# An antibody interface on a DUF86 protein

The target is a DUF86 domain-containing protein from Microbacteriaceae, and the sequence used may represent one domain of it. The binding site is helical, combining hydrophobic side chains with a mixture of acidic, basic and neutral polar ones.

Target sequence: MISSPDRAERWLADLDAALTASAELVSRGREAFDGDPALPLAFEALANRVGDLSKRLVAYDGQRFHEVEFSLAAKNRDFVVHHYDRLDRETLWQTVTRSFPLLHSLVQRHRVAP

Starting antibody Fv: VH: QVQLQESGPGLVKPSETLSLTCTVSGGSIRISRVSWGWIRQPPGKGLEWIGSITYYGSTEYNPSLKSRVTISVDTSKNQFSLKMNSMTAADTAVYYCARIVIEFNKDILVINPDYLDYWGQGTLVTVSS VL: QSALTQPPSVSGAPGQRVAISCTGSSANIGGGNGVHWYQQLPRTAPKLLIYGNSNRPSGVPDRFSGSQSGTSASLVITGLQPEDEADYFCQSYDSRLLALVFGTGTKVTVL

A model of the two together, with the target as the first chain:
């Protein structure tokens, strides 16, 4: 079958890797998140990367990547980076524990059925 | 109007696996911004969320039950299912299926709020020898 | 030890006002995770009564109202009627437990 490396398939693979890394860090638990200042910073970096990749997918093929999770992930980047206090830490935790798994399932579905 | 109906055995032996199915009618299970959930209520007691699944397969499980629970979806049959291993008498309860509304913040990928807008009638599952 | 605590019972005469509290924590109600309320009539499934702290679904009378402040929420029933005799549950999401959590339940008795 085709193809030259499809940019979308490359970005989906990178997004899968970032979301997998996030799930590994989430598995360390809330106490680790609260006690290790490196974890919120790592999640922030992952959220920014997830947002960048999601923005690229939507810009490349908005009909294929129409699920609101992609466009909202793209917006998350600037919000998360600039709001790093206790309320924003709770927002970050909910993003990585609830929202990222939803996005991850969509990413995996798009990789299986392009 | 969406309706949910639980089906499955009313009696399960200790240590065996509960298997329940929820059939969705009056609407499609393939809906964005909802998940499909299982809740249980021991007789005369309160409600406990078991877990939920989106039509594309994203699951959430109550961590207290996660090790023995599997939720699956079959969009071609408009159904989702619960399997719960290693049943004990403490698992005797009315089991409900429900639709859970997932709302995202308009500006960021955060879930706010999620609530259960349609419930099935419930099915009593008794764990007894 | 429930994440959301409610009084076990409240009562009132027809026409009176009753209020049901739902006490949570910063991990649930206090974390911006909305509070929802369900009515469970005897031997029936729960039914959504209030969502997002204060919104009534279509078909729910305006004598039911909800509010949230801090880590607590309240359901108020005005003009209490005999058919309001039921169990009432609050519900939210708890970000430490990673679970949807229900309150302990309140039985409303109409005298």
């Amino acid at each position: 079958m085709i193809s030259s490396p499809d940019r979308a398939e490359r970005w989906l693979a990178d997004l899968d890797a970032a979301l997998t890394a996030s799930a590994e860090l989430v598995s360390r638990g809330r106490e680790a998140f609260d006690g290790d200042p490196a974890l919120p910073l790592a999640f922030e970096a992952l959220a920014n990367r997830v947002g960048d990749l999601s923005k690229r997918l939507v810009a490349y093929d908005g009909q294929r990547f129409h699920e609101v999770e992609f466009s909202l992930a793209a917006k998350n980047r600037d919000f998360v980076v600039h709001h790093y206090d206790r309320l924003d830490r709770e927002t970050l935790w909910q993003t990585v524990t609830r929202s990222f798994p939803l996005l991850h399932s969509l990413v995996q579905r798009h990789r299986v059925a392009p | 109007q969406v309706q949910l109906q639980e089906s499955g055995p009313g009696l399960v032996k200790p240590s065996e696996t509960l298997s329940l199915t929820c059939t969705v009618s009056g609407g499609s299970i393939r809906i964005s911004r909802v998940s499909w959930g299982w809740i249980r209520q021991p007789p005369g007691k309160g409600l406990e969320w078991i877990g939920s699944i989106t039509y594309y397969g994203s699951t959430e499980y109550n961590p207290s039950l996660k090790s023995r629970v599997t939720i699956s979806v079959d969009t071609s049959k408009n159904q989702f299912s619960l399997k719960m291993n290693s049943m004990t008498a403490a698992d005797t309860a009315v089991y409900y299926c429900a639709r859970i509304v997932i709302e995202f913040n308009k500006d960021i990928l955060v879930i706010n709020p999620d609530y259960l807008d349609y419930w099935g009638q419930g099915t009593l599952v008794t764990v007894s020898s | 030890q429930s994440a959301l605590t409610q009084p076990p019972s409240v009562s009132g005469a027809p026409g009176q006002r009753v209020a049901i509290s739902c006490t949570g924590s910063s991990a649930n109600i206090g974390g911006g995770n909305g509070v929802h309320w369900y009515q469970q009539l005897p031997r029936t499934a729960p039914k959504l009564l209030i969502y997002g702290n204060s919104n009534r679904p279509s078909g729910v009378p305006d004598r039911f109202s909800g509010s949230q402040s801090g880590t607590s929420a309240s359901l108020v029933i005005t003009g209490l009627q005999p058919e309001d005799e039921a169990d009432y549950f609050c519900q939210s999401y708890d970000s430490r437990l990673l679970a949807l959590v229900f309150g302990t339940g309140t039985k409303v008795t109409v005298l």

The prefixes H: and L: mark the antibody's heavy and light chains, and unprefixed residues belong to the target. Numbering runs sequentially along each chain. All structures and outcomes here come from computational prediction, and none has been measured in the laboratory. Each design is compared with the parent sequence, the best obtained up to that point.

## CDR-L3 and CDR-H3

L:S95A/L:L100N is predicted to destabilize the complex severely. In the parent, L:Ser95 hydrogen-bonds to Glu90 and makes a backbone hydrogen bond with Trp93, while L:Leu100 only grazes Arg98. Alanine lacks the serine hydroxyl, a plausible cost, but the design has no reliable pose from which to apportion the damage.

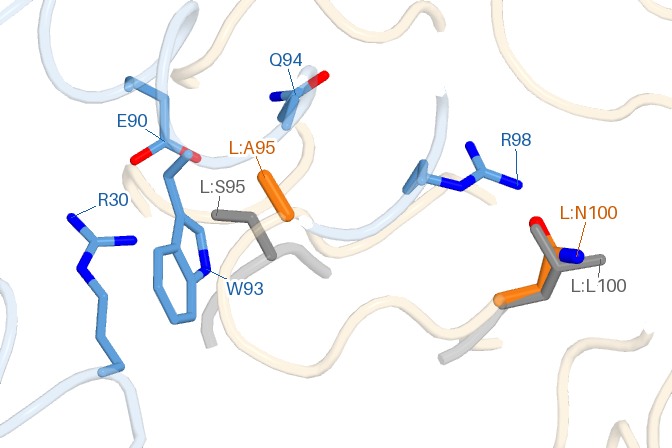
L:S95A/L:L100N overlaid on the parent pose near Glu90, Trp93, Gln94 and Arg98, with old side chains gray, new ones orange and target residues blue. Here and below, any dashes link polar atoms that lie close in one sampled model; some don't hold up in repeat predictions, and the text doesn't count them.

With H:L109F, the modelled interface improves. The leucine lies against Glu69, Leu72, Ala73 and Ser99, with backbone hydrogen bonds to Asn76, Thr95 and Ser99. Phenylalanine keeps all of these and extends the packing to Asn76, Thr95, Phe100 and Leu103, while neighboring H:Val110 gains contact with Thr91 and Gln94. The larger ring appears to fill a pocket that leucine only partly occupies. This design becomes the parent sequence.

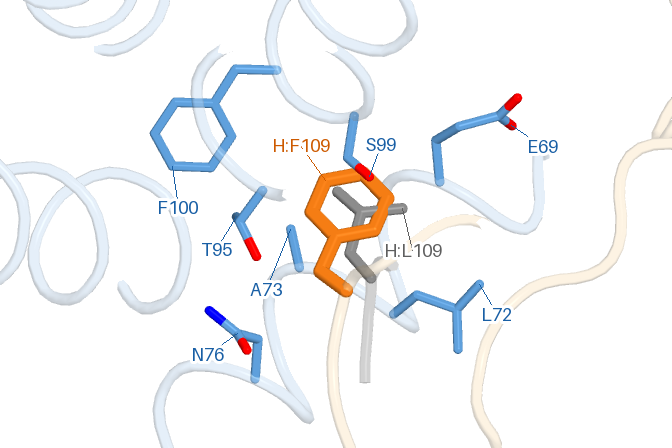
H:L109F among Glu69, Leu72, Ala73, Asn76, Thr95, Ser99 and Phe100.

H:D114Y/L:S95N/L:L98M ranks far lower. Tyrosine cannot reproduce the salt bridge from H:Asp114 to Arg98, asparagine alters the geometry available for bonding to Glu90, and flexible methionine replaces the leucine resting on Thr97. Any of these could contribute, and the model cannot place the antibody with confidence.

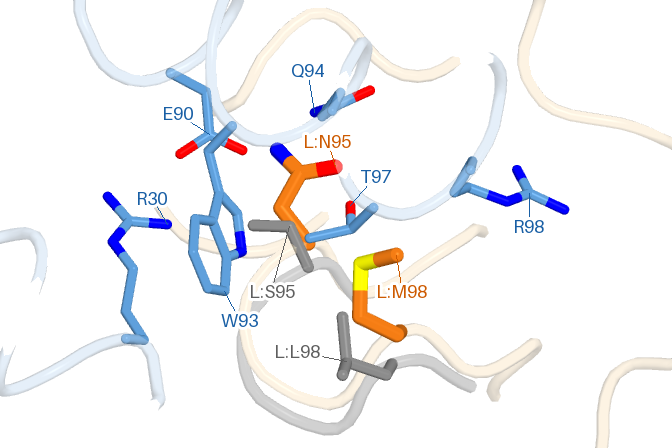
L:S95N/L:L98M superimposed on the parent pose beside Glu90, Trp93, Gln94, Thr97 and Arg98.

## The heavy-chain loops and the helical face

H:G57D/H:F104N/L:R96S leaves the ranking essentially unchanged. H:Asp57 forms a salt bridge with Arg109, and L:Ser96 removes a positive charge from beside Arg30, though it also gives up a salt bridge to Asp34. H:Phe104 covers Val68, Glu69, Leu72 and Leu102, whereas asparagine retains only Leu72, and H:Phe109 loses some contacts too. Electrostatic gains may offset the lost packing. The edits are not kept.

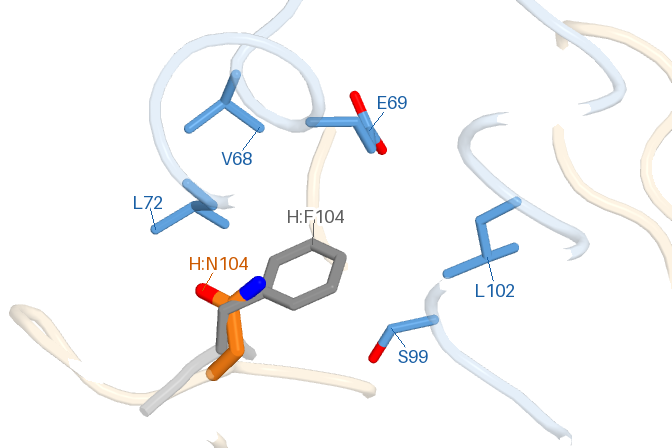
H:F104N with Val68, Glu69, Leu72, Ser99 and Leu102.

The calculation is indifferent to H:E60Q. The neutral amide gives up the glutamate's salt bridge to Arg98 and finds no stable replacement, and some contacts of H:Phe109 and H:Val110 lapse. The bridge seems dispensable in this background, perhaps because H:Asp114 also pairs with Arg98. The parent retains glutamate.

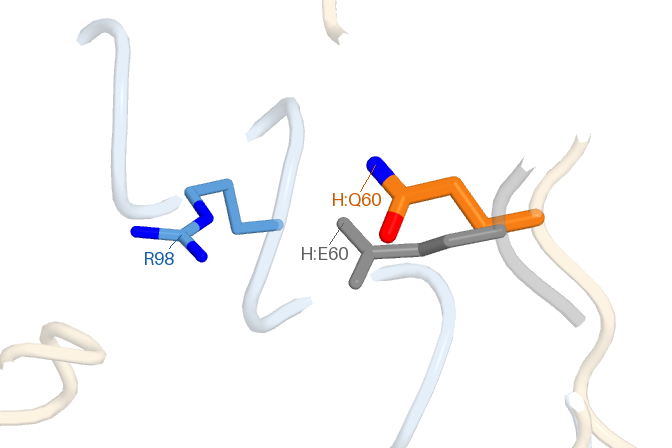
H:E60Q beside Arg98.

H:F104L/H:I108L/H:F109Y is strongly disfavored by the calculation. These edits shrink the side chain over Val68 and Leu72, reshape the one against Phe79 and Thr91, and add a hydroxyl to the ring that reaches Phe100 and Leu103. Burying that hydroxyl in nonpolar surroundings could be costly, but no dependable pose emerges to test the idea.

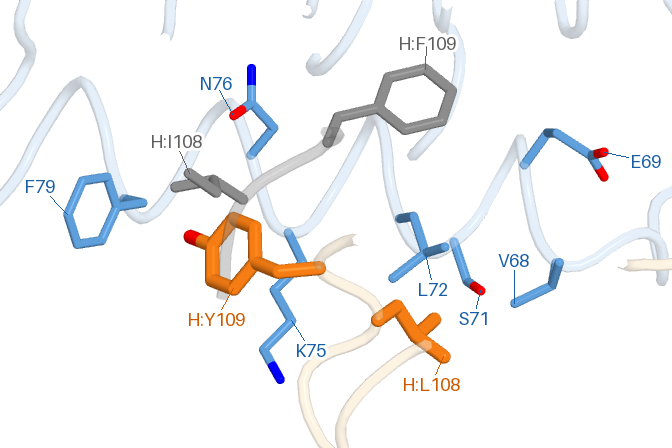
H:I108L/H:F109Y overlaid on the parent pose near Val68, Glu69, Leu72, Lys75, Asn76 and Phe79.

H:Y56D/H:S58W is predicted to weaken binding. H:Tyr56 hydrogen-bonds to Glu69 and spreads across Leu102, Ser105, Leu106 and Arg109. Aspartate gains a salt bridge to Arg109 and a hydrogen bond to Ser105, but abandons Glu69 and both leucines. Tryptophan trades the hydrogen bond from H:Ser58 to Ser105 for broader contact, now including Pro101. The new interactions apparently fail to make up for those lost.

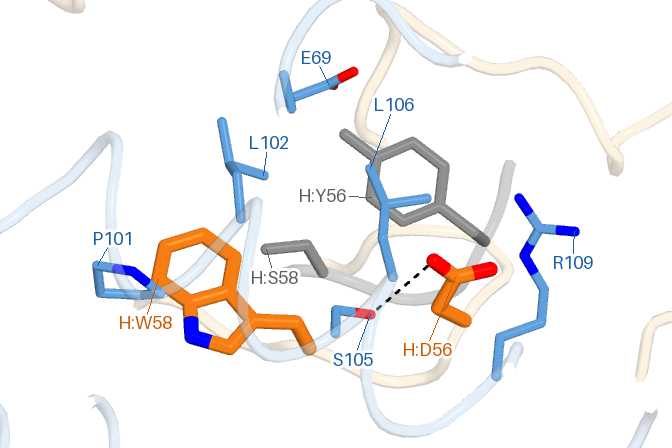
H:Y56D/H:S58W against Glu69, Pro101, Leu102, Ser105, Leu106 and Arg109.

H:R33L/H:S58A/H:I108L ranks higher and becomes the parent sequence. The contacts offer little explanation. H:Leu33, like the arginine, only brushes Val68, and H:Leu108 meets Phe79 and Thr91 as isoleucine does. H:Ala58 stays against Leu102 without the serine's hydrogen bond to Ser105, while H:Phe104 loses Leu102. No edit can be credited individually, although leucine at H:108 is evidently tolerated here.

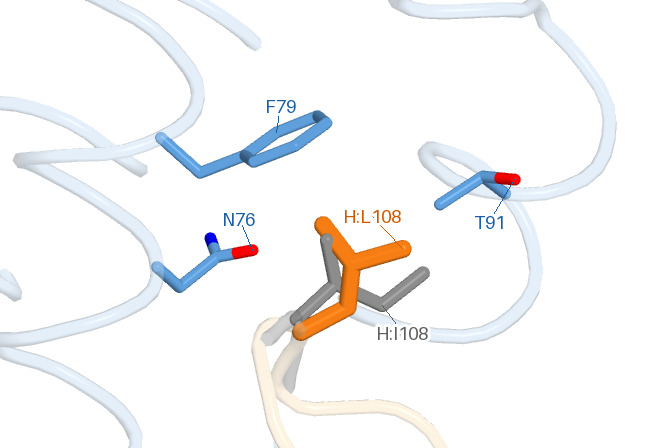
H:I108L with Asn76, Phe79 and Thr91.

## CDR-L3 at Thr97

Under L:L98F alone, the modelled interface deteriorates sharply. Phenylalanine keeps the leucine's contact with Thr97 and adds Trp93, while L:Ser95 no longer lies against Gln94. These modest shifts do not account for so large a loss. One possibility is that the ring crowds the loop, so that added contact comes at the expense of fit.

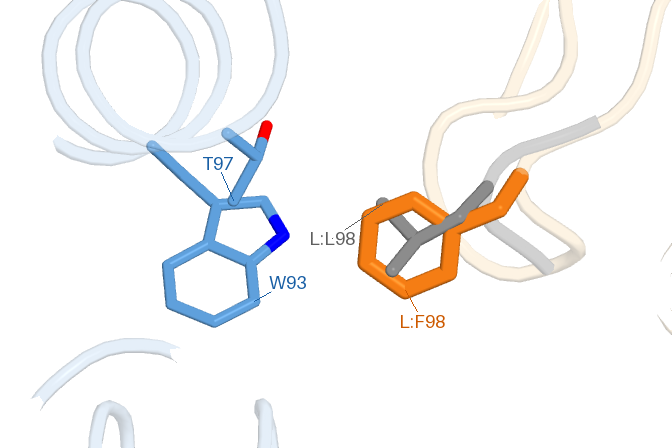
L:L98F beside Trp93 and Thr97.

## CDR-H1 and CDR-H2 near Leu102

H:L33F/H:Y56L is predicted to weaken binding greatly. H:Leu33 is marginal to the interface, whereas leucine at H:56 can supply neither the tyrosine's hydrogen bond to Glu69 nor its flat aromatic face. Loss of the tyrosine is the likelier cause, although the edits are not separated and the pose is too uncertain to interpret.

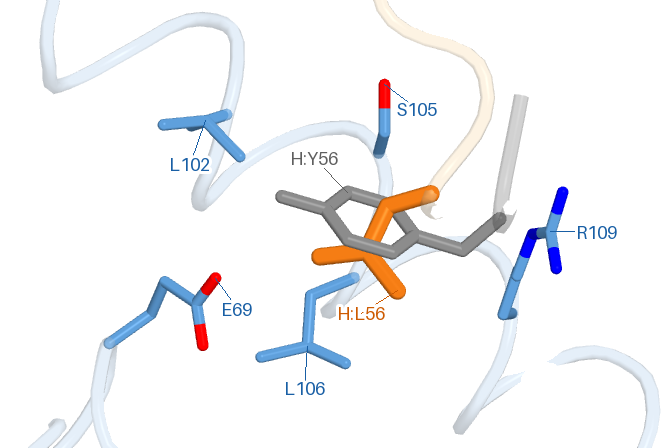
H:Y56L superimposed on the parent pose with Glu69, Leu102, Ser105, Leu106 and Arg109.

H:T54V/L:L100Q is favored by the calculation. Valine replaces the threonine hydroxyl with a methyl group, turning a glancing approach to Leu102 into steady packing, and H:Tyr56 gains a backbone hydrogen bond to Ser105. L:Gln100 remains as peripheral to Arg98 as the leucine. A better hydrophobic match at Leu102 is a reasonable, though unisolated, explanation. Both edits enter the parent sequence.

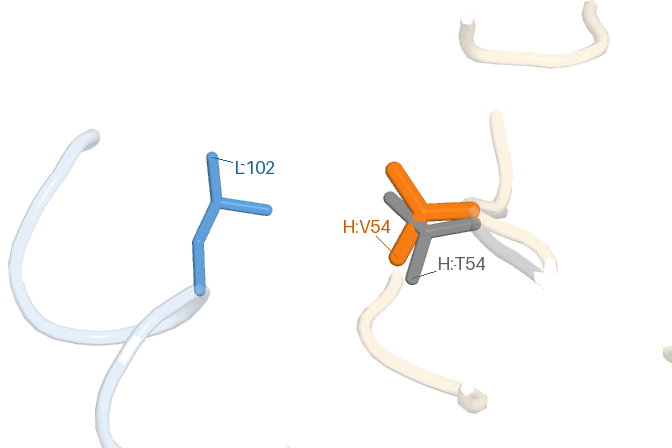
H:T54V beside Leu102.

## The surroundings of Arg98

H:E60Q/H:L116F ranks much lower. Glutamine again forfeits the salt bridge to Arg98, and neither residue at H:116 contacts the target consistently. Since H:E60Q alone is neutral in an earlier parent, either phenylalanine disturbs the base of CDR-H3 or the bridge matters more in this background.

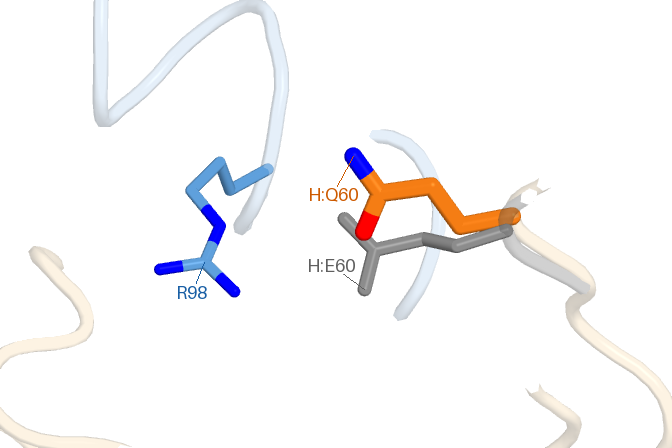
H:E60Q with Arg98.

H:E60Q/H:I102L/H:N112D is predicted to destabilize the complex markedly. H:Asp112 forms a new salt bridge to Arg98 as the one from H:Glu60 disappears. H:102 stays clear of the target with either side chain, and H:Lys106 loses its backbone hydrogen bond to Lys75. Supplying the charge from elsewhere does not suffice here, possibly because the edits also alter the shape of CDR-H3.

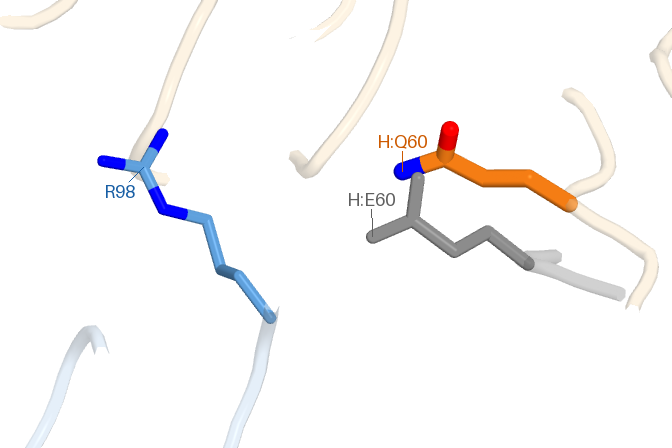
H:E60Q and the target's Arg98.

## The interface margins and CDR-L3

With H:L33P/H:D107E, the predicted binding is about the same. Proline loses the leucine's faint contact with Val68, the longer glutamate settles against Phe79, which aspartate only skims, and H:Phe104 regains Leu102. These outlying positions appear tolerant, and the parent sequence stands.

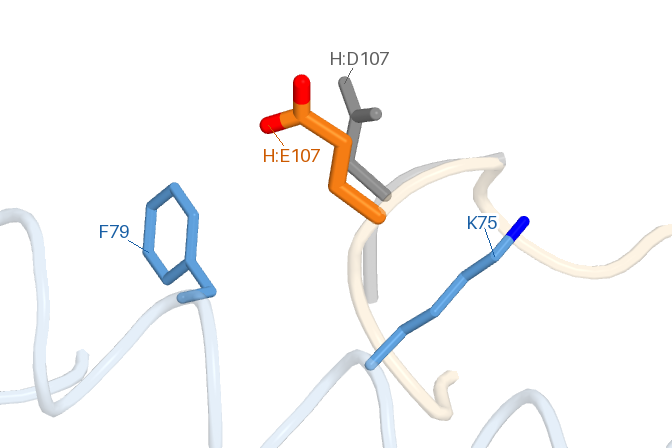
H:D107E near Lys75 and Phe79.

L:Y93E/L:S95Y/L:R96K is heavily disfavored. L:Glu93 keeps the tyrosine's contact with Arg98 and adds a salt bridge. However, L:Tyr95 loses the serine's hydrogen bonds to Glu90 and Trp93 and scarcely reaches Gln94. Neither residue at L:96 engages the target steadily in this background. Tyrosine is probably too bulky for the serine's place, although losing the ring at L:93 may also contribute.

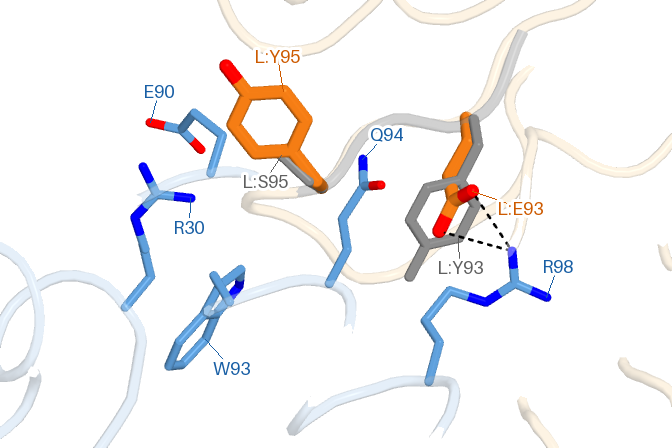
L:Y93E/L:S95Y with Arg30, Glu90, Trp93, Gln94 and Arg98.

## What the target wants from a binder

The best design carries H:R33L/H:T54V/H:S58A/H:I108L/H:L109F/L:L100Q. It ranks far above the starting antibody, and its interface is predicted with confidence.

Final antibody Fv: VH: QVQLQESGPGLVKPSETLSLTCTVSGGSIRISLVSWGWIRQPPGKGLEWIGSIVYYGATEYNPSLKSRVTISVDTSKNQFSLKMNSMTAADTAVYYCARIVIEFNKDLFVINPDYLDYWGQGTLVTVSS VL: QSALTQPPSVSGAPGQRVAISCTGSSANIGGGNGVHWYQQLPRTAPKLLIYGNSNRPSGVPDRFSGSQSGTSASLVITGLQPEDEADYFCQSYDSRLLAQVFGTGTKVTVL

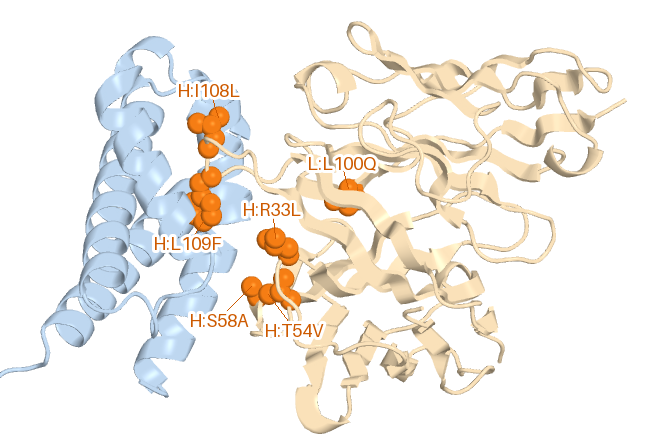
The final complex, with the target pale blue, the binder pale orange and side chains that differ from the start as orange spheres.

The predictions favor phenylalanine at H:109, filling the pocket lined by Leu72, Ala73, Phe100 and Leu103 while its backbone bonds to Thr95 and Ser99. This is the only gain traced to a single edit. Around Leu102, they favor tyrosine at H:56, which also bonds to Glu69, together with small nonpolar residues at H:54 and H:58. An aliphatic side chain at H:108 covers Phe79 and Thr91.

Arg98 is met by acidic H:Glu60 and H:Asp114 and by the ring of L:Tyr93, although H:Glu60 is dispensable in at least one background. CDR-L3 fares best with a small hydroxyl-bearing serine at L:95, facing Glu90, and leucine at L:98, against Thr97.

The clearest edit to avoid is phenylalanine at L:98. Every design that replaces H:Tyr56 or L:Ser95 also ranks lower, though always with other edits present. No design that adds a salt bridge ranks higher, so the predictions favor well-fitted nonpolar packing that preserves these anchors over additional charge pairs.